# Side-chain swaps in a nanobody directed at ribosomal protein uS9

The target was small ribosomal subunit protein uS9, with the sequence: MTQQQYYYGTGRRKTAIARVRVYNTPGGSTVNGRPIDEVFTVGAWLRQAISPLQVTDLADKVTVVAKTHGGGTAGQAGAFAHGLARALVVMDENYRKPLRAAGLMTRDPRMKESKKYGLKRARKAPQYTKR

The starting binder was a nanobody (VHH), with the sequence: QVQLQESGGGLVQAGSSLRLACAATGSIDSKYSRGWYRQAPGKQRGMVAIISSDGRTLYADSVKGRFTISRDNAKNTVYLQMNSLKPEDTATYYCHAYYLRLRSGSLRYDSYWGQGTQVTVSS

The two are predicted to dock like this:
Amino acid sequence: MTQQQYYYGTGRRKTAIARVRVYNTPGGSTVNGRPIDEVFTVGAWLRQAISPLQVTDLADKVTVVAKTHGGGTAGQAGAFAHGLARALVVMDENYRKPLRAAGLMTRDPRMKESKKYGLKRARKAPQYTKR
Amino acid sequence: QVQLQESGGGLVQAGSSLRLACAATGSIDSKYSRGWYRQAPGKQRGMVAIISSDGRTLYADSVKGRFTISRDNAKNTVYLQMNSLKPEDTATYYCHAYYLRLRSGSLRYDSYWGQGTQVTVSS
Repeated sequence: MTQQQYYYGTGRRKTAIARVRVYNTPGGSTVNGRPIDEVFTVGAWLRQAISPLQVTDLADKVTVVAKTHGGGTAGQAGAFAHGLARALVVMDENYRKPLRAAGLMTRDPRMKESKKYGLKRARKAPQYTKR
Repeated sequence: QVQLQESGGGLVQAGSSLRLACAATGSIDSKYSRGWYRQAPGKQRGMVAIISSDGRTLYADSVKGRFTISRDNAKNTVYLQMNSLKPEDTATYYCHAYYLRLRSGSLRYDSYWGQGTQVTVSS
């Protein structure tokens, strides 16, 4: 079996630490040997953790293997995202700009508030459709 | 609908070997990571072995050197060769397939579990 290459990044959020490996092969991702969706069971945690893959359009092209410790599960999701973003930049520097623009290159990114339905767009808030 | 089918479980004496097999249907293809997990009564389901689409493997420390995972993409089947079995290996063994997919702008996991096969190792 040939040895597989990976790209490595560490991430931190509060006291949580993530050590993240990215393999340029499709598959499912794990955290501490468990499927990532069984570790990050709250939907917001899972979306945060894998957001770097959405930003770079790599979700169906890479596999992520991580070990995390410290903090709570929410902090570990942030640390994971941070480490994943840094590993993706090691894989291809062209990912730095979109990942930075998404706030994923800092250890304590404020979660970007997604547009609330109608509330952040003044023009749309008063136009709830009639039936 | 069953998309993963385990076979090969049973009752054996300590020190014996077993080979588990997990056949998948066509919707679970070679891009999926495949794996074996086990659950003893009163315990959480735990990873035993994982094999990726490119053949990389990962093992739980408790089975390293005794268990070997492999896949045969032509048969869409993964195997777990379990040697030097111990009573502590007694559990229900589940096969698993999963793949992160981008669908309609949303990320989701396609995740499938088998029904499980019992492995019992007596002294």

Residues are numbered sequentially along each chain, without an antibody numbering scheme. Nothing was tested at the bench, so all structures and changes in binding are computed predictions.

At the start, the binder's CDR1 and CDR2 met the target loop from T25 to G28, with CDR2 also reaching Q4 and Y23. CDR3 extended from that loop to the target's A59, D60 and helical residues I36, D37, L46, I50 and Q54, while the framework lay against target G33 and P35. Every swap was made in the binder, and each candidate was compared with the working design, the best one up to that point.

## Y99R

In CDR3, Y99 packed against target P26, G27 and D60 and hydrogen-bonded to the D60 backbone. The predicted effect of Y99R on binding was neutral, and the starting design was kept. The arginine found no stable partner and the binder shifted. New framework contacts, including a salt bridge from R45 to target E38, may have offset losses along the target's T25–G28 loop.

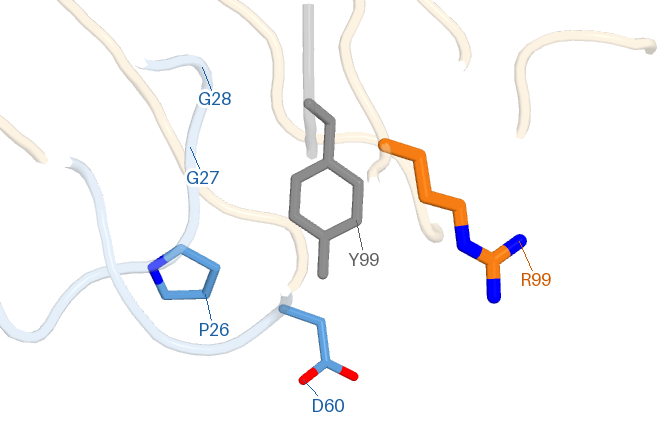
Y99R is shown near target P26, G27, G28 and D60, with the old side chain gray, the new one orange and target residues blue. In every panel, a dashed line is a polar contact in that particular model; the discussion ignores those that don't recur across predictions.

## S33N, D54Y and L100R

S33 in CDR1 hydrogen-bonded to the target's G28 backbone, D54 in CDR2 to target T25, and L100 in CDR3 rested on target A59. Together, the swaps seemed to hurt predicted binding severely and were dropped. The candidate could not be placed reliably on the target, and no single swap could be blamed.

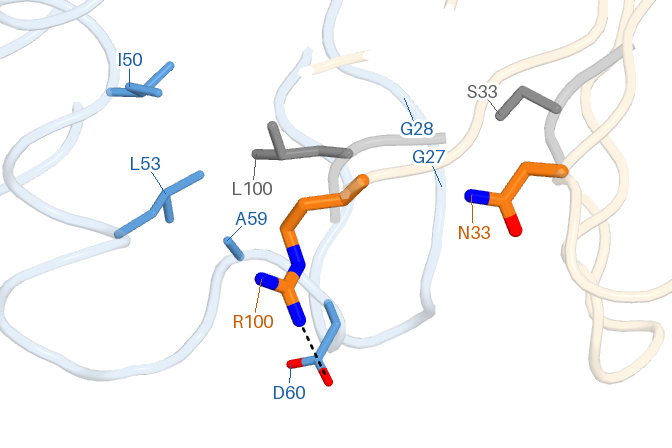
L100R and S33N are shown with target G27, G28, I50, L53, A59 and D60.

## D54I

The binder's D54 both packed against target T25 and hydrogen-bonded to it. The computed verdict on D54I was detrimental, so the aspartate stayed. No dependable binding geometry emerged. An isoleucine side chain cannot accept a hydrogen bond, which suggests that the polar link to T25 mattered.

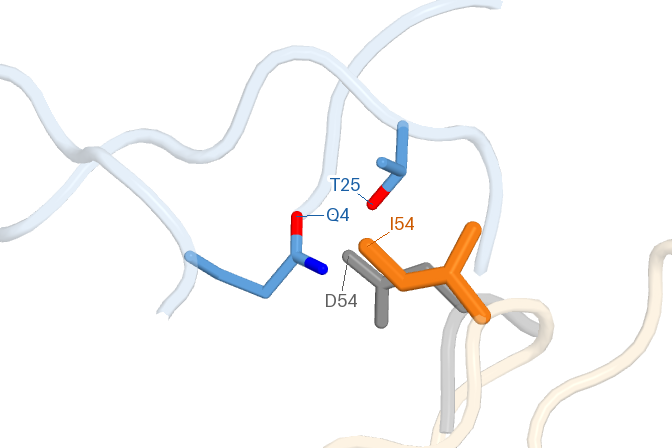
D54I is laid onto the earlier design's pose, beside target Q4 and T25.

## Y98N, Y99R and L102I

Within CDR3, Y98 lay against target G28 and S29, Y99 against P26, G27 and D60, and L102 only grazed target D57. With these swaps the binder ended up binding better in the model, and the candidate became the working design.

N98 merely brushed target G27 and G28 and R99 had no lasting contact, but I102 packed against target Q54. Elsewhere, the binder's R45 formed a salt bridge with target E38, S111 hydrogen-bonded to target D37, and W113 met target P35. Since Y99R alone had been neutral, the gain probably required at least one of the other swaps.

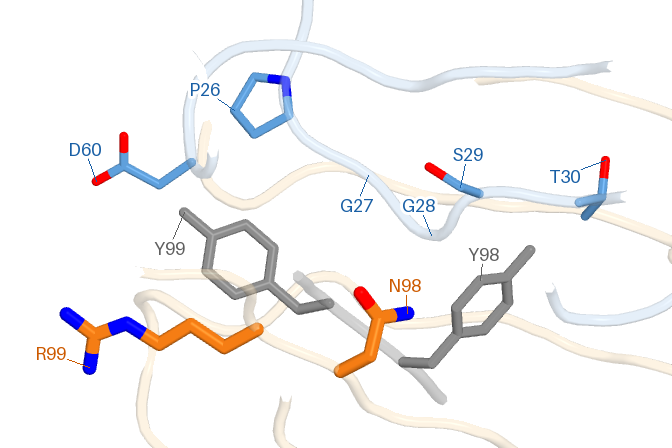
Y98N and Y99R are shown with target P26 through T30 and D60.

## S33K, I50F and L100R

The binder's S33 now packed on target G27 and hydrogen-bonded to its backbone. Its I50, in CDR2, skimmed target G27, G28 and T30, while L100 lay on the target's I50 and A59. Predicted affinity fell far below that of the working design, and the swaps were discarded. No convincing complex formed. All three side chains were larger, making crowding a plausible cause.

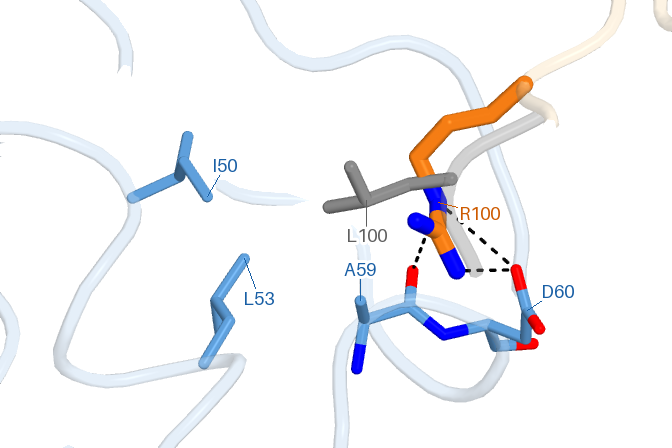
L100R is shown with target I50, L53, A59 and D60.

## S33K

This candidate changed only S33, the serine bonded to the target's G27 backbone. The computed result was a large loss of binding, and the serine was retained. The binder had no reliable placement, so this swap sufficed to reproduce the preceding failure. A long, charged side chain probably could not fit so close to the target's backbone.

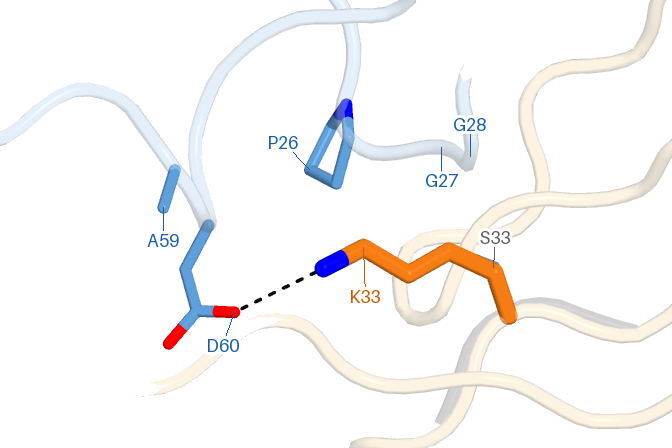
S33K is shown with target P26, G27, G28, A59 and D60.

## S106K

S106 in CDR3 made only glancing contact with target Q54. The modelled effect of S106K on binding was neutral, and it was not adopted. The lysine held no consistent contact, as might be expected of a position facing mostly solvent.

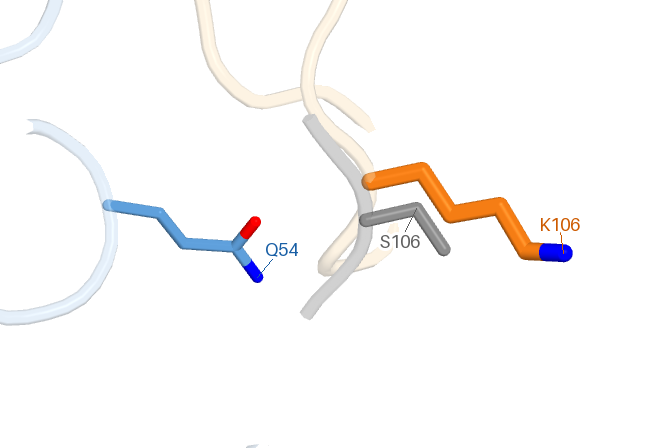
S106K is shown beside target Q54.

## L58N and N98Y

L58 in CDR2 packed against target Y23, and N98 in CDR3 lightly touched target G27 and G28. The pair appeared to hurt predicted binding and was set aside. The binder moved: N58 hydrogen-bonded to the target's P26 backbone, the restored Y98 only grazed target A59 and D60, and the binder's G105 lost its backbone hydrogen bond to target Q54. Giving up nonpolar packing on Y23 may have contributed, though neither swap was isolated.

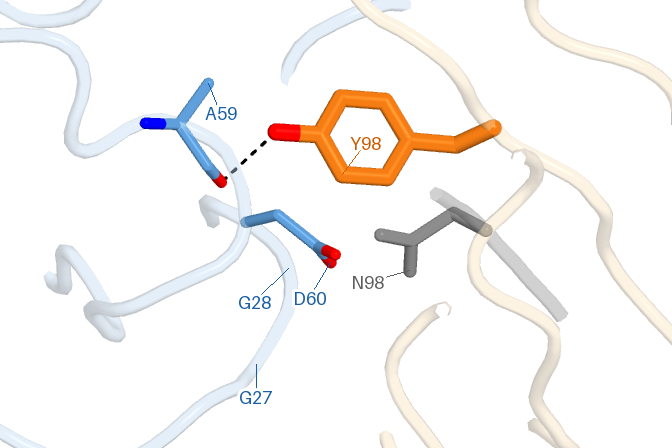
N98Y is shown with target G27, G28, A59 and D60.

## S53W, L100I and I102V

S53 in CDR2 brushed target P26. In CDR3, L100 packed on target I50 and A59, and I102 on target Q54. The combination was predicted to be detrimental and was not kept. W53 packed against P26, I100 retained the leucine's partners, and framework M47 gained target T30, but V102 scarcely reached Q54. That looser contact may have been costly, although the contacts give no clear explanation.

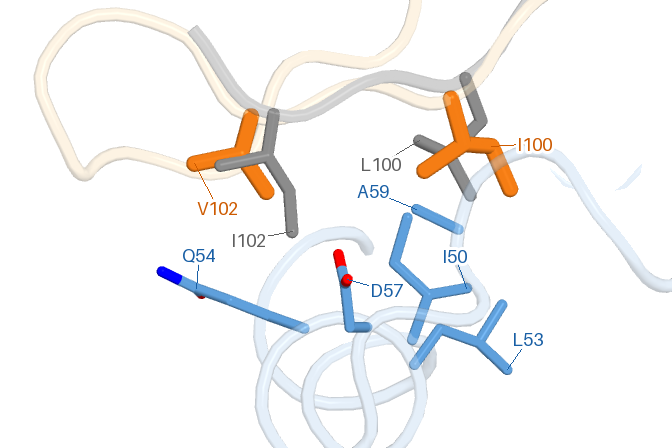
L100I and I102V are shown with target I50, L53, Q54, D57 and A59.

## L58Y

Here L58, the CDR2 leucine resting on target Y23, was changed alone. The binder ended up binding far worse in the prediction, and the leucine stayed. No trustworthy pose was found. The space against the target's strand may suit a leucine but not a longer, rigid aromatic side chain.

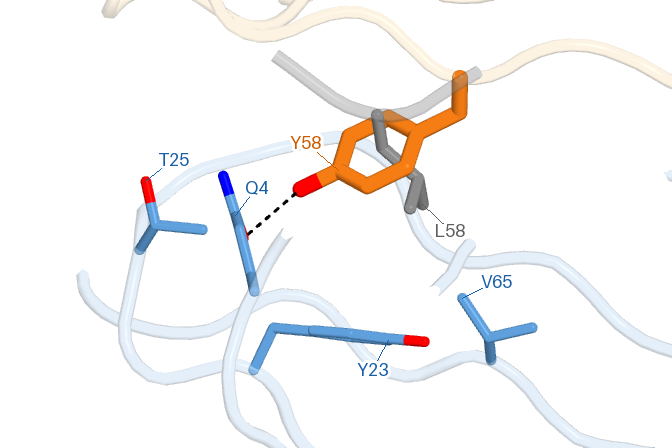
L58Y is shown with target Q4, Y23, T25 and V65.

## R56Y and Y109R

R56 in CDR2 hydrogen-bonded to the target's N24 backbone and packed on T25, while Y109 in CDR3 lay against target D37 and L46. Computed affinity dropped sharply relative to the working design, which was retained. The candidate lacked a credible docked arrangement. Two separate parts of the interface had changed at once, leaving the cause unresolved.

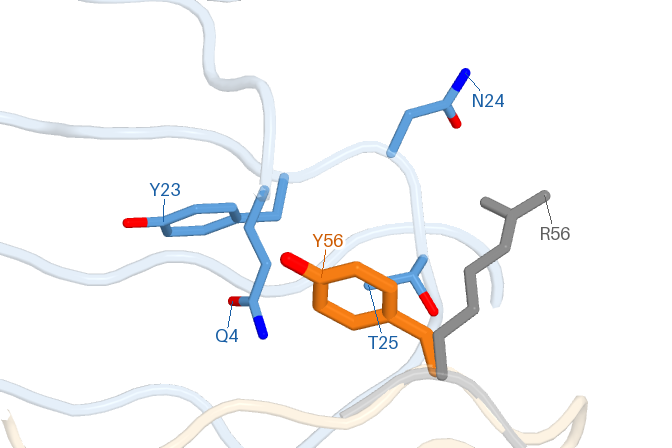
R56Y is laid onto the earlier design's pose, near target Q4, Y23, N24 and T25.

## S53N and L58Y

Both swaps lay in CDR2, where S53 grazed target P26 and L58 packed on target Y23. The predicted result was a large loss of binding, and neither was carried forward. Again the complex could not be modelled with confidence. L58Y had done the same alone, so S53N evidently offered no rescue.

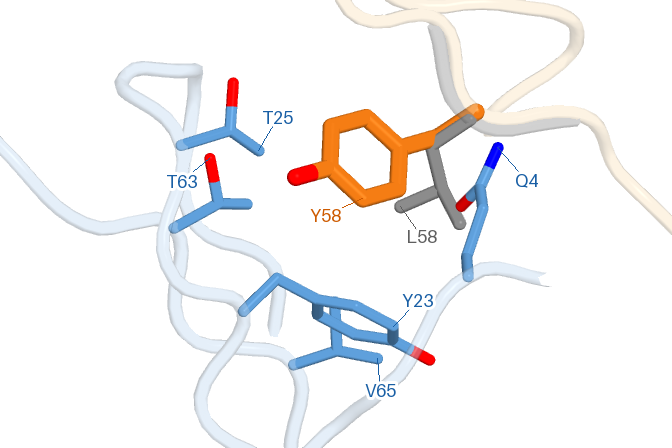
L58Y is laid onto the earlier design's pose, near target Q4, Y23, T25, T63 and V65.

## L100Y

L100 in CDR3 sat on the nonpolar side chains of target I50 and A59. The effect of L100Y on predicted binding was favorable, and it entered the working design.

The tyrosine kept both contacts, added target G28 and L53, and hydrogen-bonded to target S29. The binder's L107 also gained packing on target L53 and A59 and a backbone hydrogen bond to Q54. The ring probably filled the hydrophobic patch more fully while its hydroxyl found a partner at the edge.

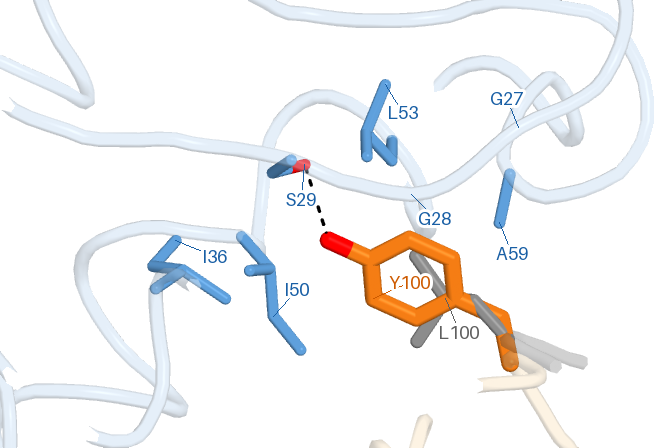
L100Y is shown with target G27, G28, S29, I36, I50, L53 and A59.

## Y109L

Y109 in CDR3 now packed against target I36 and D37. Y109L seemed to hurt binding in the model and was rejected. The leucine touched D37 alone, suggesting that the tyrosine's greater reach was needed to cover the nonpolar I36.

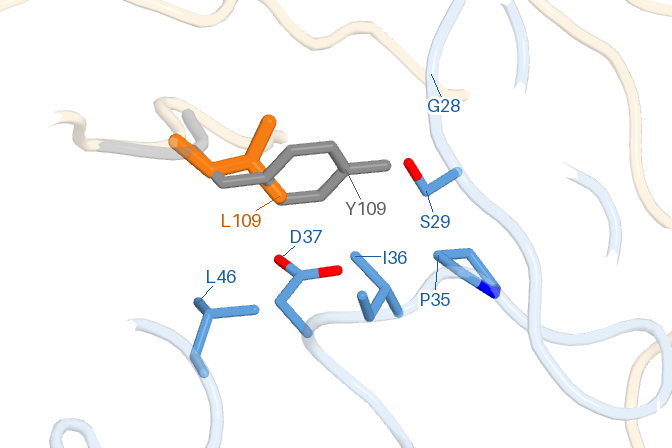
Y109L is shown with target G28, S29, P35, I36, D37 and L46.

## Y100R

The binder's Y100 packed on target G28, I50, L53 and A59 and hydrogen-bonded to S29. The computed verdict on Y100R was strongly detrimental, so the tyrosine remained.

The arginine kept the S29 bond and most of the packing, and added hydrogen bonds to the backbone of target G28, A59 and V62. However, the binder's L107 lost target L53 and its bond to Q54, and the binder's D54 lost target P26. The extra hydrogen bonds probably could not repay the cost of placing a charge in a largely nonpolar site.

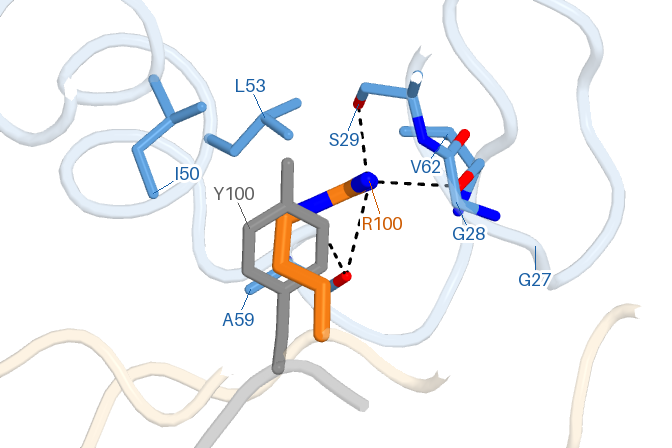
Y100R is shown with target G27, G28, S29, I50, L53, A59 and V62.

## R56S

R56 in CDR2 lay on target T25 and hydrogen-bonded to the N24 backbone. With R56S the binder was predicted to bind better, and the swap was adopted. The serine stayed against T25 and hydrogen-bonded to both target Q4 and T25. Its short polar side chain may have fitted these neighbors more easily than the bulky end of arginine.

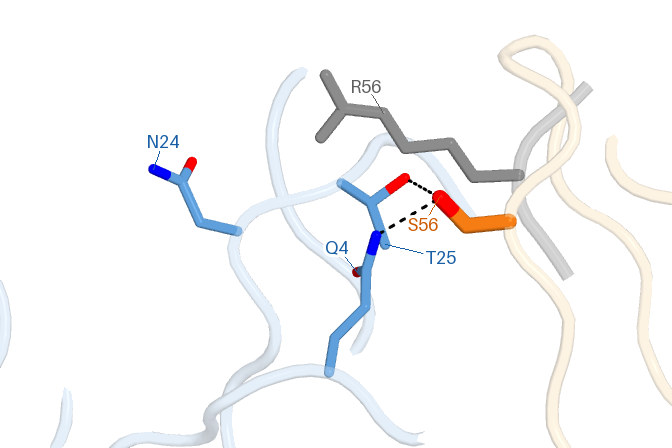
R56S is shown with target Q4, N24 and T25.

## S33P and S56K

S33 in CDR1 packed on target G27, while S56 in CDR2 hydrogen-bonded to target Q4 and T25. Predicted affinity rose relative to the working design, and both swaps were carried forward.

P33 covered target P26 as well as G27, and K56 packed on Q4 and T25 without the serine's hydrogen bonds. The binder's S52 gained packing on T25 and P26, and its S53 formed a backbone-to-backbone hydrogen bond with P26, although Y100 lost target G28. A compact, rigid proline may have helped seat the target loop, but the two swaps' contributions were not separated.

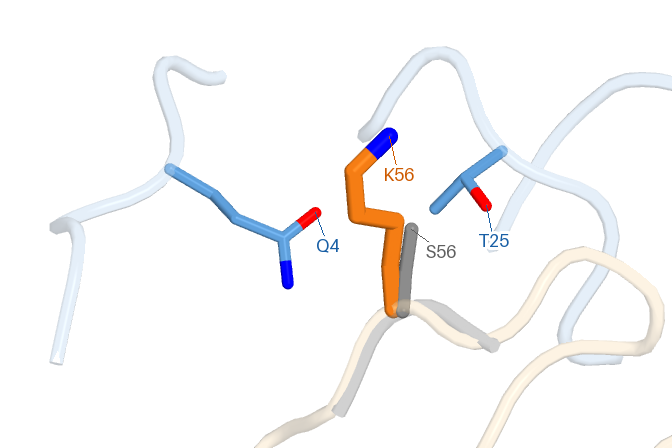
S56K is shown with target Q4 and T25.

## Y100F

This swap removed the hydroxyl from Y100, which hydrogen-bonded to target S29 and packed on I50, L53 and A59. The modelled result was a large loss of binding, and the working design stood. The phenylalanine kept only I50 and A59. The binder's G105 and L107 both lost their backbone hydrogen bonds to target Q54, and L107 lost target L53. The hydroxyl thus appeared to position the ring and, through it, the neighboring stretch of CDR3.

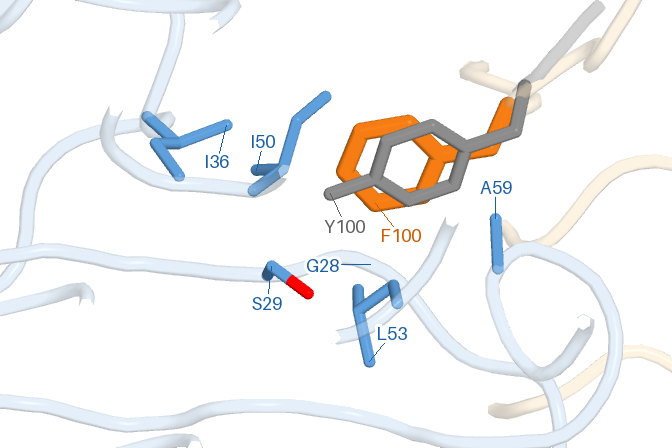
Y100F is shown with target G28, S29, I36, I50, L53 and A59.

## The resulting design

The best design overall differed from the start by S33P, R56K, Y98N, Y99R, L100Y and L102I. It was predicted to bind far better than the starting nanobody, through a confidently modelled interface.

Its sequence was: QVQLQESGGGLVQAGSSLRLACAATGSIDSKYPRGWYRQAPGKQRGMVAIISSDGKTLYADSVKGRFTISRDNAKNTVYLQMNSLKPEDTATYYCHANRYRIRSGSLRYDSYWGQGTQVTVSS

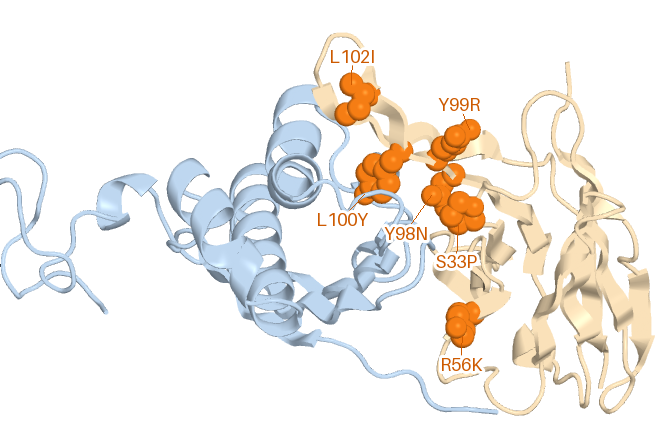
The whole final complex is shown with the target pale blue, the binder pale orange and the side chains that differ from the start as orange spheres.

## What uS9 wants from a binder

The predictions favored an aromatic ring with a polar tip at binder position 100. Tyrosine covered target I50, L53 and A59 while bonding to S29, whereas both the charged arginine and the hydroxyl-free phenylalanine fared much worse. Beside it, the binder's L107 shared that hydrophobic patch, and the backbones of G105 and L107 held target Q54.

Along the target's T25–G28 loop, the models favored compact side chains: serine or proline at binder position 33, and the hydrogen-bonding aspartate at 54. Position 56 accepted serine or, alongside P33, lysine against target Q4 and T25. Leucine at 58 suited target Y23.

Around target P35 to E38, the favored design used tyrosine at 109 for broad packing, supported by the binder's Y37, H96 and W113, the S111 hydrogen bond to target D37 and the R45 salt bridge to target E38.

Y99R and S106K each made little predicted difference alone. The single swaps that the predictions disfavored were lysine at 33, isoleucine at 54, tyrosine at 58, leucine at 109, and arginine or phenylalanine in place of the tyrosine at 100.